# Reading the interface of a minibinder against an Hpt domain protein

The starting design is a 63-residue minibinder that lays two helices against an Hpt domain protein from Symmachiella.

Target sequence: MNSTQTSGPIFSDFADDPDFEDLLEMFAETVGERRVLLQQQFRAGNVDDMRVTAHQLKGAGGGYGFDGLSSVAAELEQACKENDIDRVGQSLDTVLEYMGRIQA

Starting binder sequence: SFKFELLLALALFAYLDKVRLILATFGGEEARREIEEATERATRYVRKVRERAAEERERERER

A model of the two together, with the target as the first chain:
Amino acid sequence: MNSTQTSGPIFSDFADDPDFEDLLEMFAETVGERRVLLQQQFRAGNVDDMRVTAHQLKGAGGGYGFDGLSSVAAELEQACKENDIDRVGQSLDTVLEYMGRIQA
Amino acid sequence: SFKFELLLALALFAYLDKVRLILATFGGEEARREIEEATERATRYVRKVRERAAEERERERER
């Protein structure tokens, strides 16, 4: 639960420039794909696969101007590296909420 | 300007990132490692172009 953070839609640093619209839409599609993937990986107990997915989100977030995504993805990546299942679950909830708020 | 370079760098990153997702399902271990390294280089390049673009915009406001 993230009641002390900002709520509502999250926009890229590039959101005000229509030349980036197609790239941001493409990114939103890959975010949706990775959101499903993370949920499947967690249900299956595949923590190392989650680590890889979180690492990819961290890099992609920075590239597309979603620094907040990079931050929450880095926390999930670290929890996976430590194999701290309670922390993995908590950080996953944060990442999934953030990803659901991203708008192109 | 750096905006066009940034658009091109992001387009390259987007392509590589999509390939990375595909190879996660169908690629061998070496191919997945290679695409990961290439995509990470593209990420660093995008960041550098973003930083240069921000610095250029700041200098223009000061003129």

On binder helix 1, L6, L7, L10, F13 and A14 cover a largely nonpolar target surface that includes F20, M26 and Y64, flanked by salt bridges from binder K3, D17 and K18. Helix 2 touches the target through E36, E40, T43, V46 and R50. All structures and binding outcomes here are computed rather than measured. Each trial modifies the baseline, the best design so far.

## Trial 1: K3->V

Problem: If built, would the K3->V variant bind better than the baseline?

Solution: Probably not; it is predicted to fall far short. Binder K3 forms salt bridges with target D17 and D19 and rests against F20. Valine is short and uncharged, and losing those bridges may explain why the variant has no reliable placement.

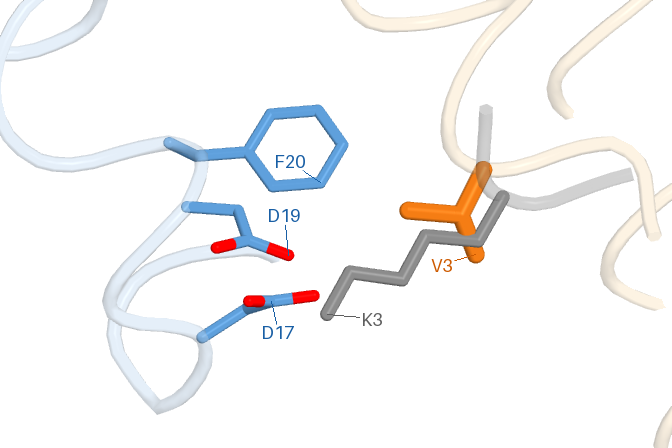
K3->V beside target D17, D19 and F20, with the old side chain gray, the new one orange and target residues blue. Dashes in these pictures mark polar contacts in a single prediction; only those that persist from model to model count as bonds in the text.

## Trial 2: R50->Q

Problem: Determine whether R50->Q retains, exceeds or falls short of baseline binding.

Solution: It falls far short in the prediction. Binder R50 pairs with target D13 and D67, touches F14 and hydrogen-bonds to the G62 backbone. With neutral glutamine, no convincing complex emerges, suggesting that this arrangement needs the charge.

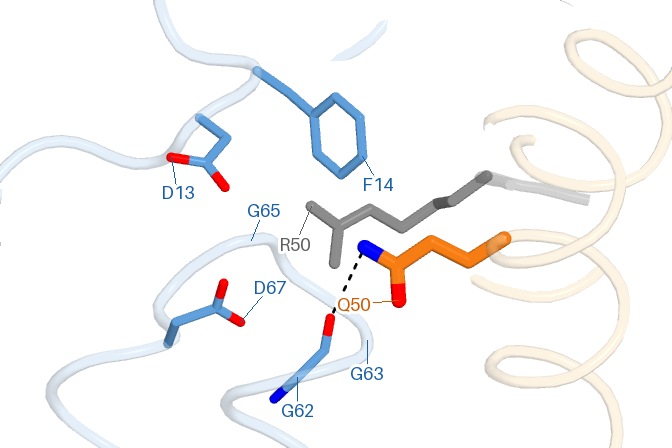
R50->Q near target D13, F14, G62 and D67.

## Trial 3: E40->S/Y45->L

Problem: Rate E40->S/Y45->L for its effect on binding.

Solution: Beneficial, by prediction, and this becomes the baseline. Binder S40 gives up the glutamate's hydrogen bond to target H55, while L45 meets target L23 where tyrosine had no lasting contact. The interface also rearranges: binder R41 reaches target M26, and the backbones of binder L10 and A14 hydrogen-bond to target Y64, although helix 1 loses some packing on target F20 and M26. Leucine may favor this new fit, but neither substitution is tested alone.

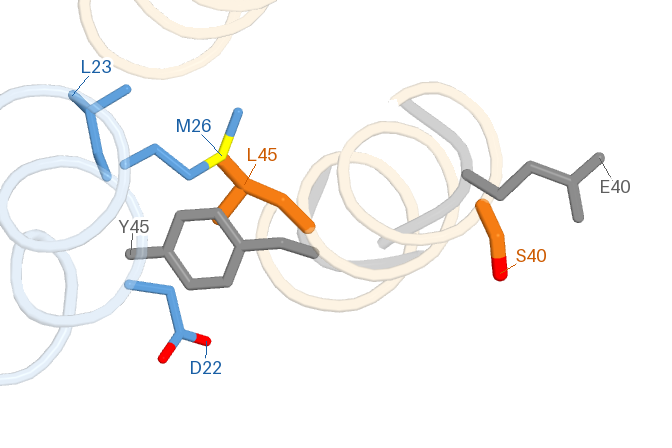
E40->S/Y45->L with target D22, L23 and M26, the old binder overlaid on the new pose.

## Trial 4: L10->Y/R20->N/R52->D

Problem: Does L10->Y/R20->N/R52->D strengthen, weaken or preserve binding?

Solution: It greatly weakens predicted binding, leaving no dependable pose. In the baseline, binder L10 nestles against target L23, G63 and Y64, and binder R52 pairs with target D19. Tyrosine may crowd the first site and aspartate repel the second, outweighing any relief from removing binder R20's positive charge near target R34.

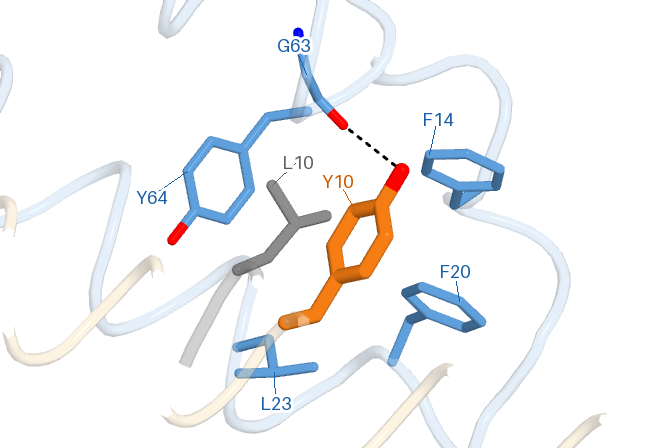
L10->Y among target F20, L23, G63 and Y64.

## Trial 5: R41->A/L45->K

Problem: Does the R41->A/L45->K variant hold the target more tightly?

Solution: Seemingly not; its modelled grip loosens sharply, and its position is uncertain. Alanine cannot reproduce binder R41's packing on target M26 or its salt bridge to E29, while lysine brings a charge to the spot facing nonpolar target L23. Either could be responsible.

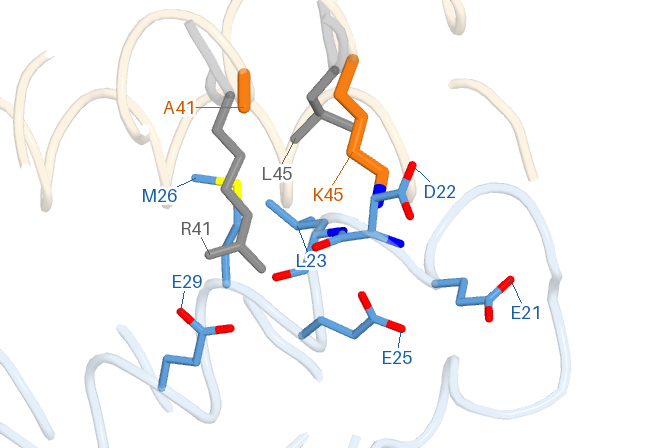
R41->A/L45->K overlaid on the earlier pose, near target L23, M26 and E29.

## Trial 6: L7->I/L21->D/E34->R

Problem: Is L7->I/L21->D/E34->R tolerated without loss of affinity?

Solution: Yes, predicted affinity even improves, and all three substitutions carry forward. Binder I7 keeps the contacts with target D19 and F20. Binder D21 trades leucine's packing on target T30, E33 and R34 for a salt bridge with that arginine. The binder's own position 34 makes no steady contact before or after. Binder L6 also regains target F20, but the gain cannot be assigned to one change.

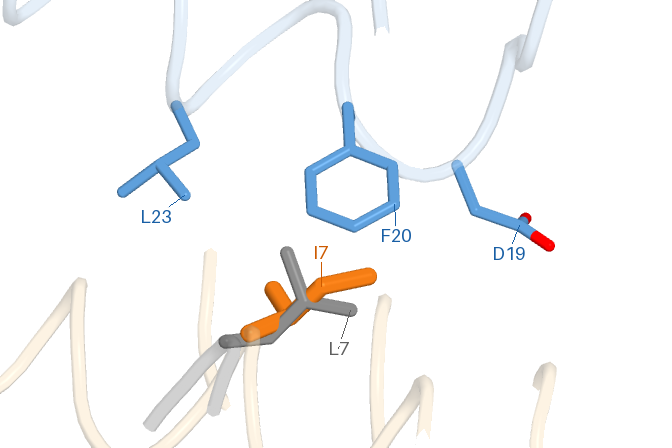
L7->I beside target D19, F20 and L23.

## Trial 7: F13->Y/L45->K

Problem: If built, would the F13->Y/L45->K variant beat the baseline?

Solution: Probably not; computed binding is far poorer, with no trustworthy pose. Binder F13 has no stable contact by now, whereas L45 lies against target D22 and L23. This second setback involving K45 suggests that the position prefers a nonpolar side chain, though lysine is never tested alone.

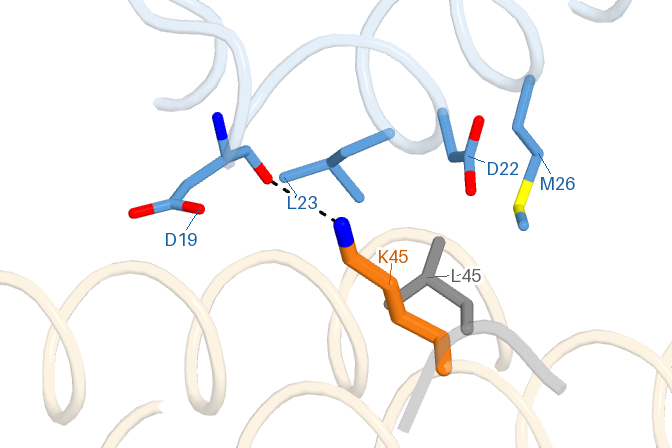
L45->K near target D22, L23 and M26.

## Trial 8: A14->M/K18->N

Problem: Determine whether A14->M/K18->N retains, exceeds or falls short of baseline binding.

Solution: It is predicted to fall short. Binder A14 only grazes target M26 and Y64, while methionine reaches L23, M26, F27, T30 and Y64. Binder N18 replaces lysine's salt bridge to target E33 with hydrogen bonds to T30 and R34. The lost charge pair may outweigh the added packing, or methionine may fit poorly.

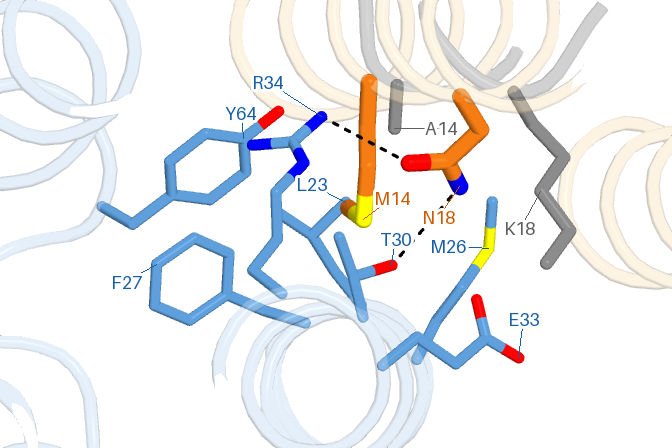
A14->M/K18->N with target M26, F27, T30, E33, R34 and Y64.

## Trial 9: A14->L

Problem: Rate A14->L for its effect on binding.

Solution: Beneficial, according to the prediction, and L14 joins the baseline. Where alanine scarcely reaches the target, leucine settles against target M26, F27 and Y64. It probably fills spare hydrophobic space, and here binder K18 is kept.

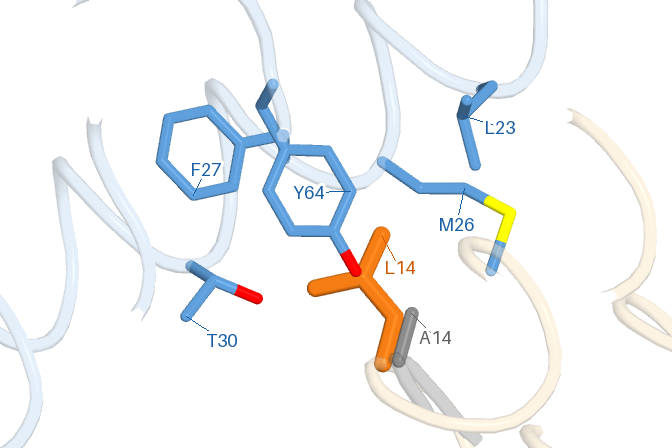
A14->L among target M26, F27 and Y64.

## Trial 10: R52->K

Problem: What is your best estimate: does R52->K strengthen, weaken or preserve binding?

Solution: It weakens binding, by the computed estimate. Both side chains form a salt bridge with target D19, so the contacts do not explain the difference.

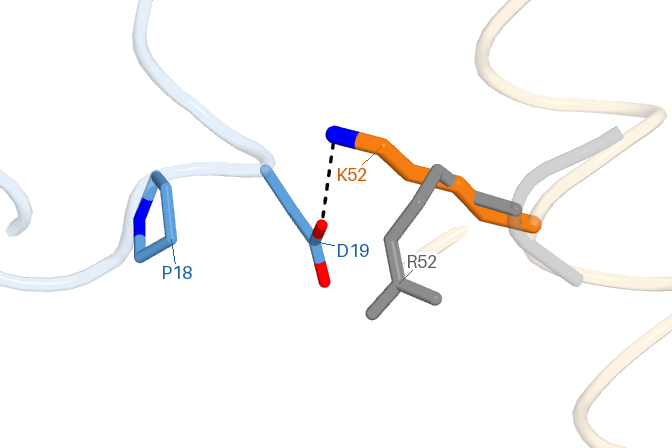
R52->K beside target P18 and D19.

## Trial 11: I7->A

Problem: Does the I7->A variant hold the target more tightly?

Solution: Seemingly not; its predicted grip loosens. Binder I7 spans target D19, F20 and L23, but alanine reaches only F20, and binder L45 also loses target D22. The smaller side chain probably leaves this patch underfilled.

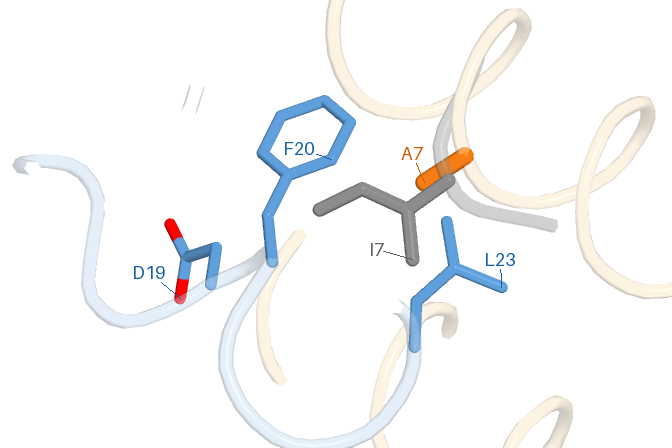
I7->A facing target D19, F20 and L23.

## Trial 12: L10->T

Problem: Is L10->T tolerated without loss of affinity?

Solution: No, predicted affinity drops steeply. Threonine keeps the contacts with target L23 and Y64, including the backbone hydrogen bond, but loses G63. That modest change only partly explains the drop; placing a shorter, polar side chain in a nonpolar site may also be costly.

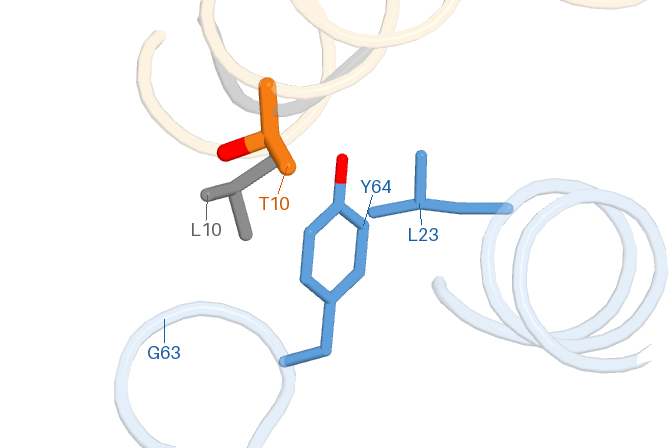
L10->T against target L23, G63 and Y64.

## Trial 13: F13->Y/K48->A/R52->Y

Problem: If built, would the F13->Y/K48->A/R52->Y variant outperform the baseline?

Solution: Probably not; it is expected to bind far worse and has no well-defined placement. Binder F13 merely brushes target Y64, but K48 and R52 pair with target D22 and D19, respectively. Removing their charges is a plausible cause, although Y13 may contribute.

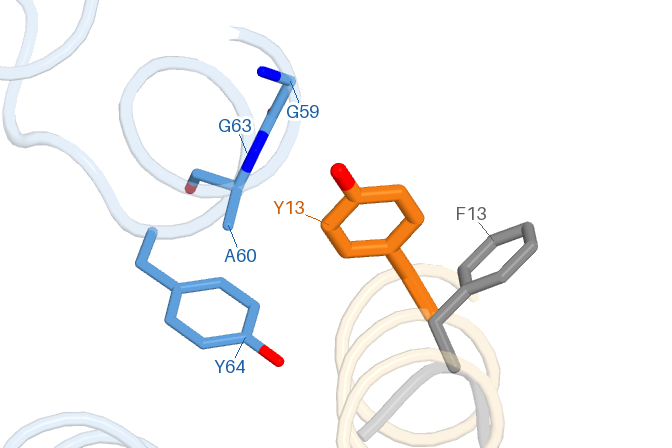
F13->Y near target G59, A60, G63 and Y64.

## Trial 14: F4->A/R52->Q

Problem: Determine whether F4->A/R52->Q retains, exceeds or falls short of baseline binding.

Solution: It falls far short, as modelled. Both binder positions meet target D19: alanine loses phenylalanine's packing, and glutamine reduces arginine's salt bridge to a hydrogen bond. Together they probably loosen this end of the interface.

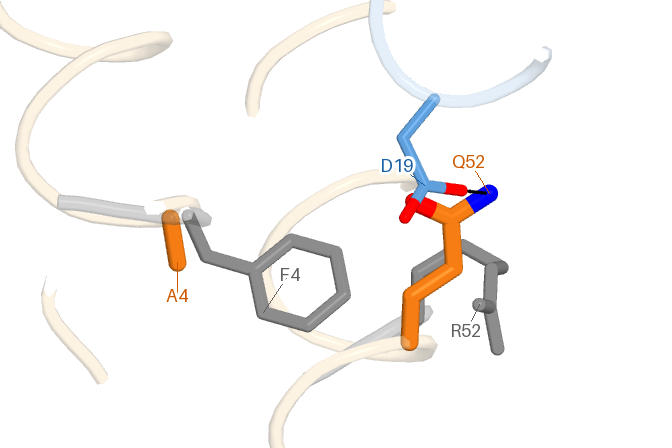
F4->A/R52->Q around target D19.

## Trial 15: R41->M

Problem: Rate R41->M for its effect on binding.

Solution: Harmful, the prediction suggests. Binder R41 lies along target M26 and pairs with E29, whereas methionine only skims both. Arginine seems to suit the site by combining a long aliphatic stem with a charged tip.

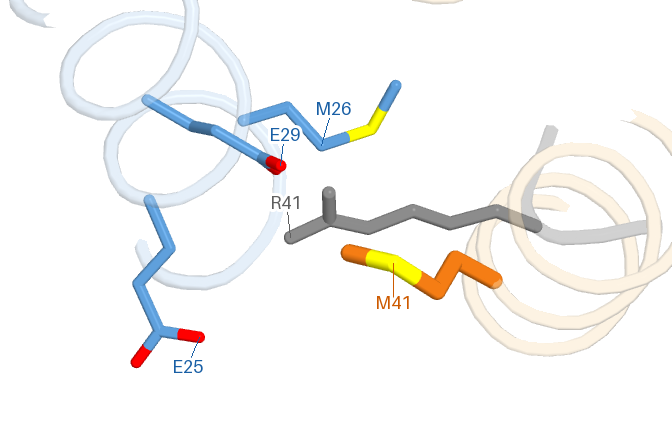
R41->M beside target E25, M26 and E29.

## Trial 16: K3->M/L14->I/D17->W

Problem: Does K3->M/L14->I/D17->W strengthen, weaken or preserve binding?

Solution: It weakens computed binding severely. Binder M3 keeps target F20 but loses the salt bridges to target D17 and D19, and binder I14 exchanges target M26 for T30. Tryptophan replaces binder D17's salt bridge to target R34 with packing on T30, R34, Q56 and A60 and a hydrogen bond to Q56. The new contacts apparently cannot offset the combined losses.

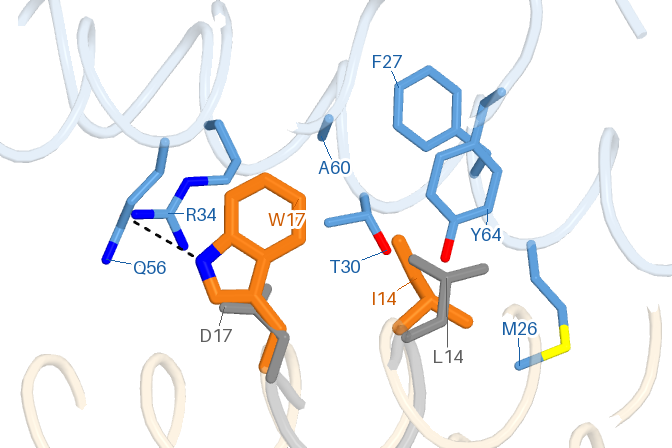
L14->I/D17->W with target M26, F27, T30, R34, Q56 and Y64.

## Trial 17: I7->Y/L10->W/R52->S

Problem: Does the I7->Y/L10->W/R52->S variant hold the target more tightly?

Solution: Seemingly not; its predicted grip is far weaker, and no credible pose emerges. Bulky aromatics may overfill the sites of binder I7 and L10 around target F20, L23 and Y64, while serine cannot form R52's salt bridge to target D19.

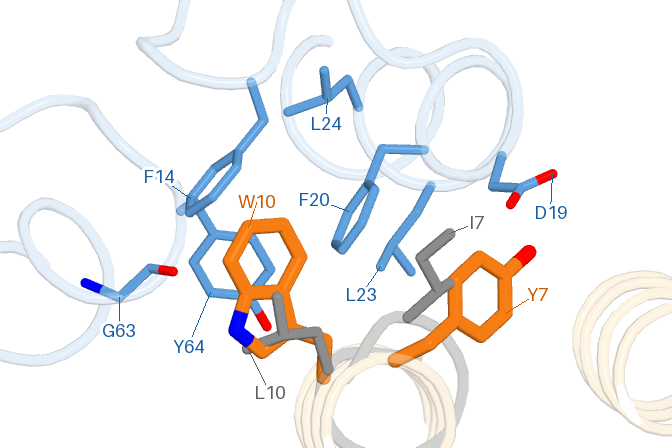
I7->Y/L10->W among target D19, F20, L23, G63 and Y64.

## The resulting design and what the target wants

The best design comes from trial 9. It carries L7->I/A14->L/L21->D/E34->R/E40->S/Y45->L and is predicted to bind far better than the start, with a confidently modelled interface.

Final binder sequence: SFKFELILALALFLYLDKVRDILATFGGEEARRRIEEATSRATRLVRKVRERAAEERERERER

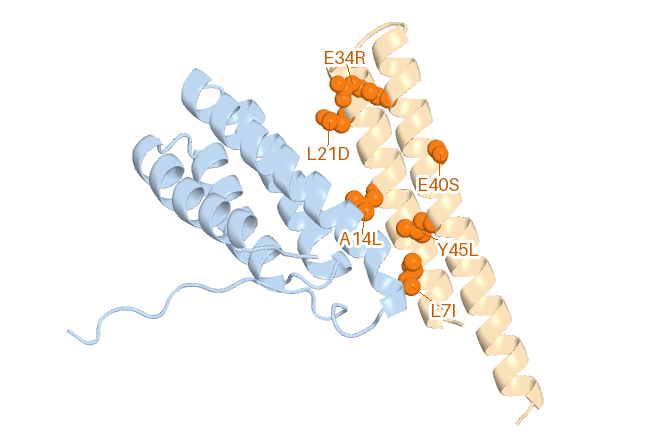
The final complex, with the target pale blue, the binder pale orange and side chains that differ from the start as orange spheres.

The predictions favor medium-sized aliphatic side chains at the center: binder I7, L10, L14 and L45 against target F20, L23, M26, F27 and Y64. Around them, they favor positive charges facing the target's acids, with binder K3 at target D17 and D19, R52 at D19, K48 at D22, R41 at E29 and K18 at E33. Binder D17 complements target R34. Single substitutions support binder K3, I7, L10, L14, R41 and R52; the others rest on contacts and combined changes.

Some contacts depend on context. Binder R50 matters at the start but has no steady final contact, and binder D21 ends up near like-charged target E33, without its earlier salt bridge.

The predictions argue against shrinking the central side chains, making them polar or neutralizing the surrounding charges, and even lysine falls short of arginine at binder position 52. Large aromatics at binder positions 7 and 10 and lysine at 45 also look unfavorable, though they appear only alongside other substitutions.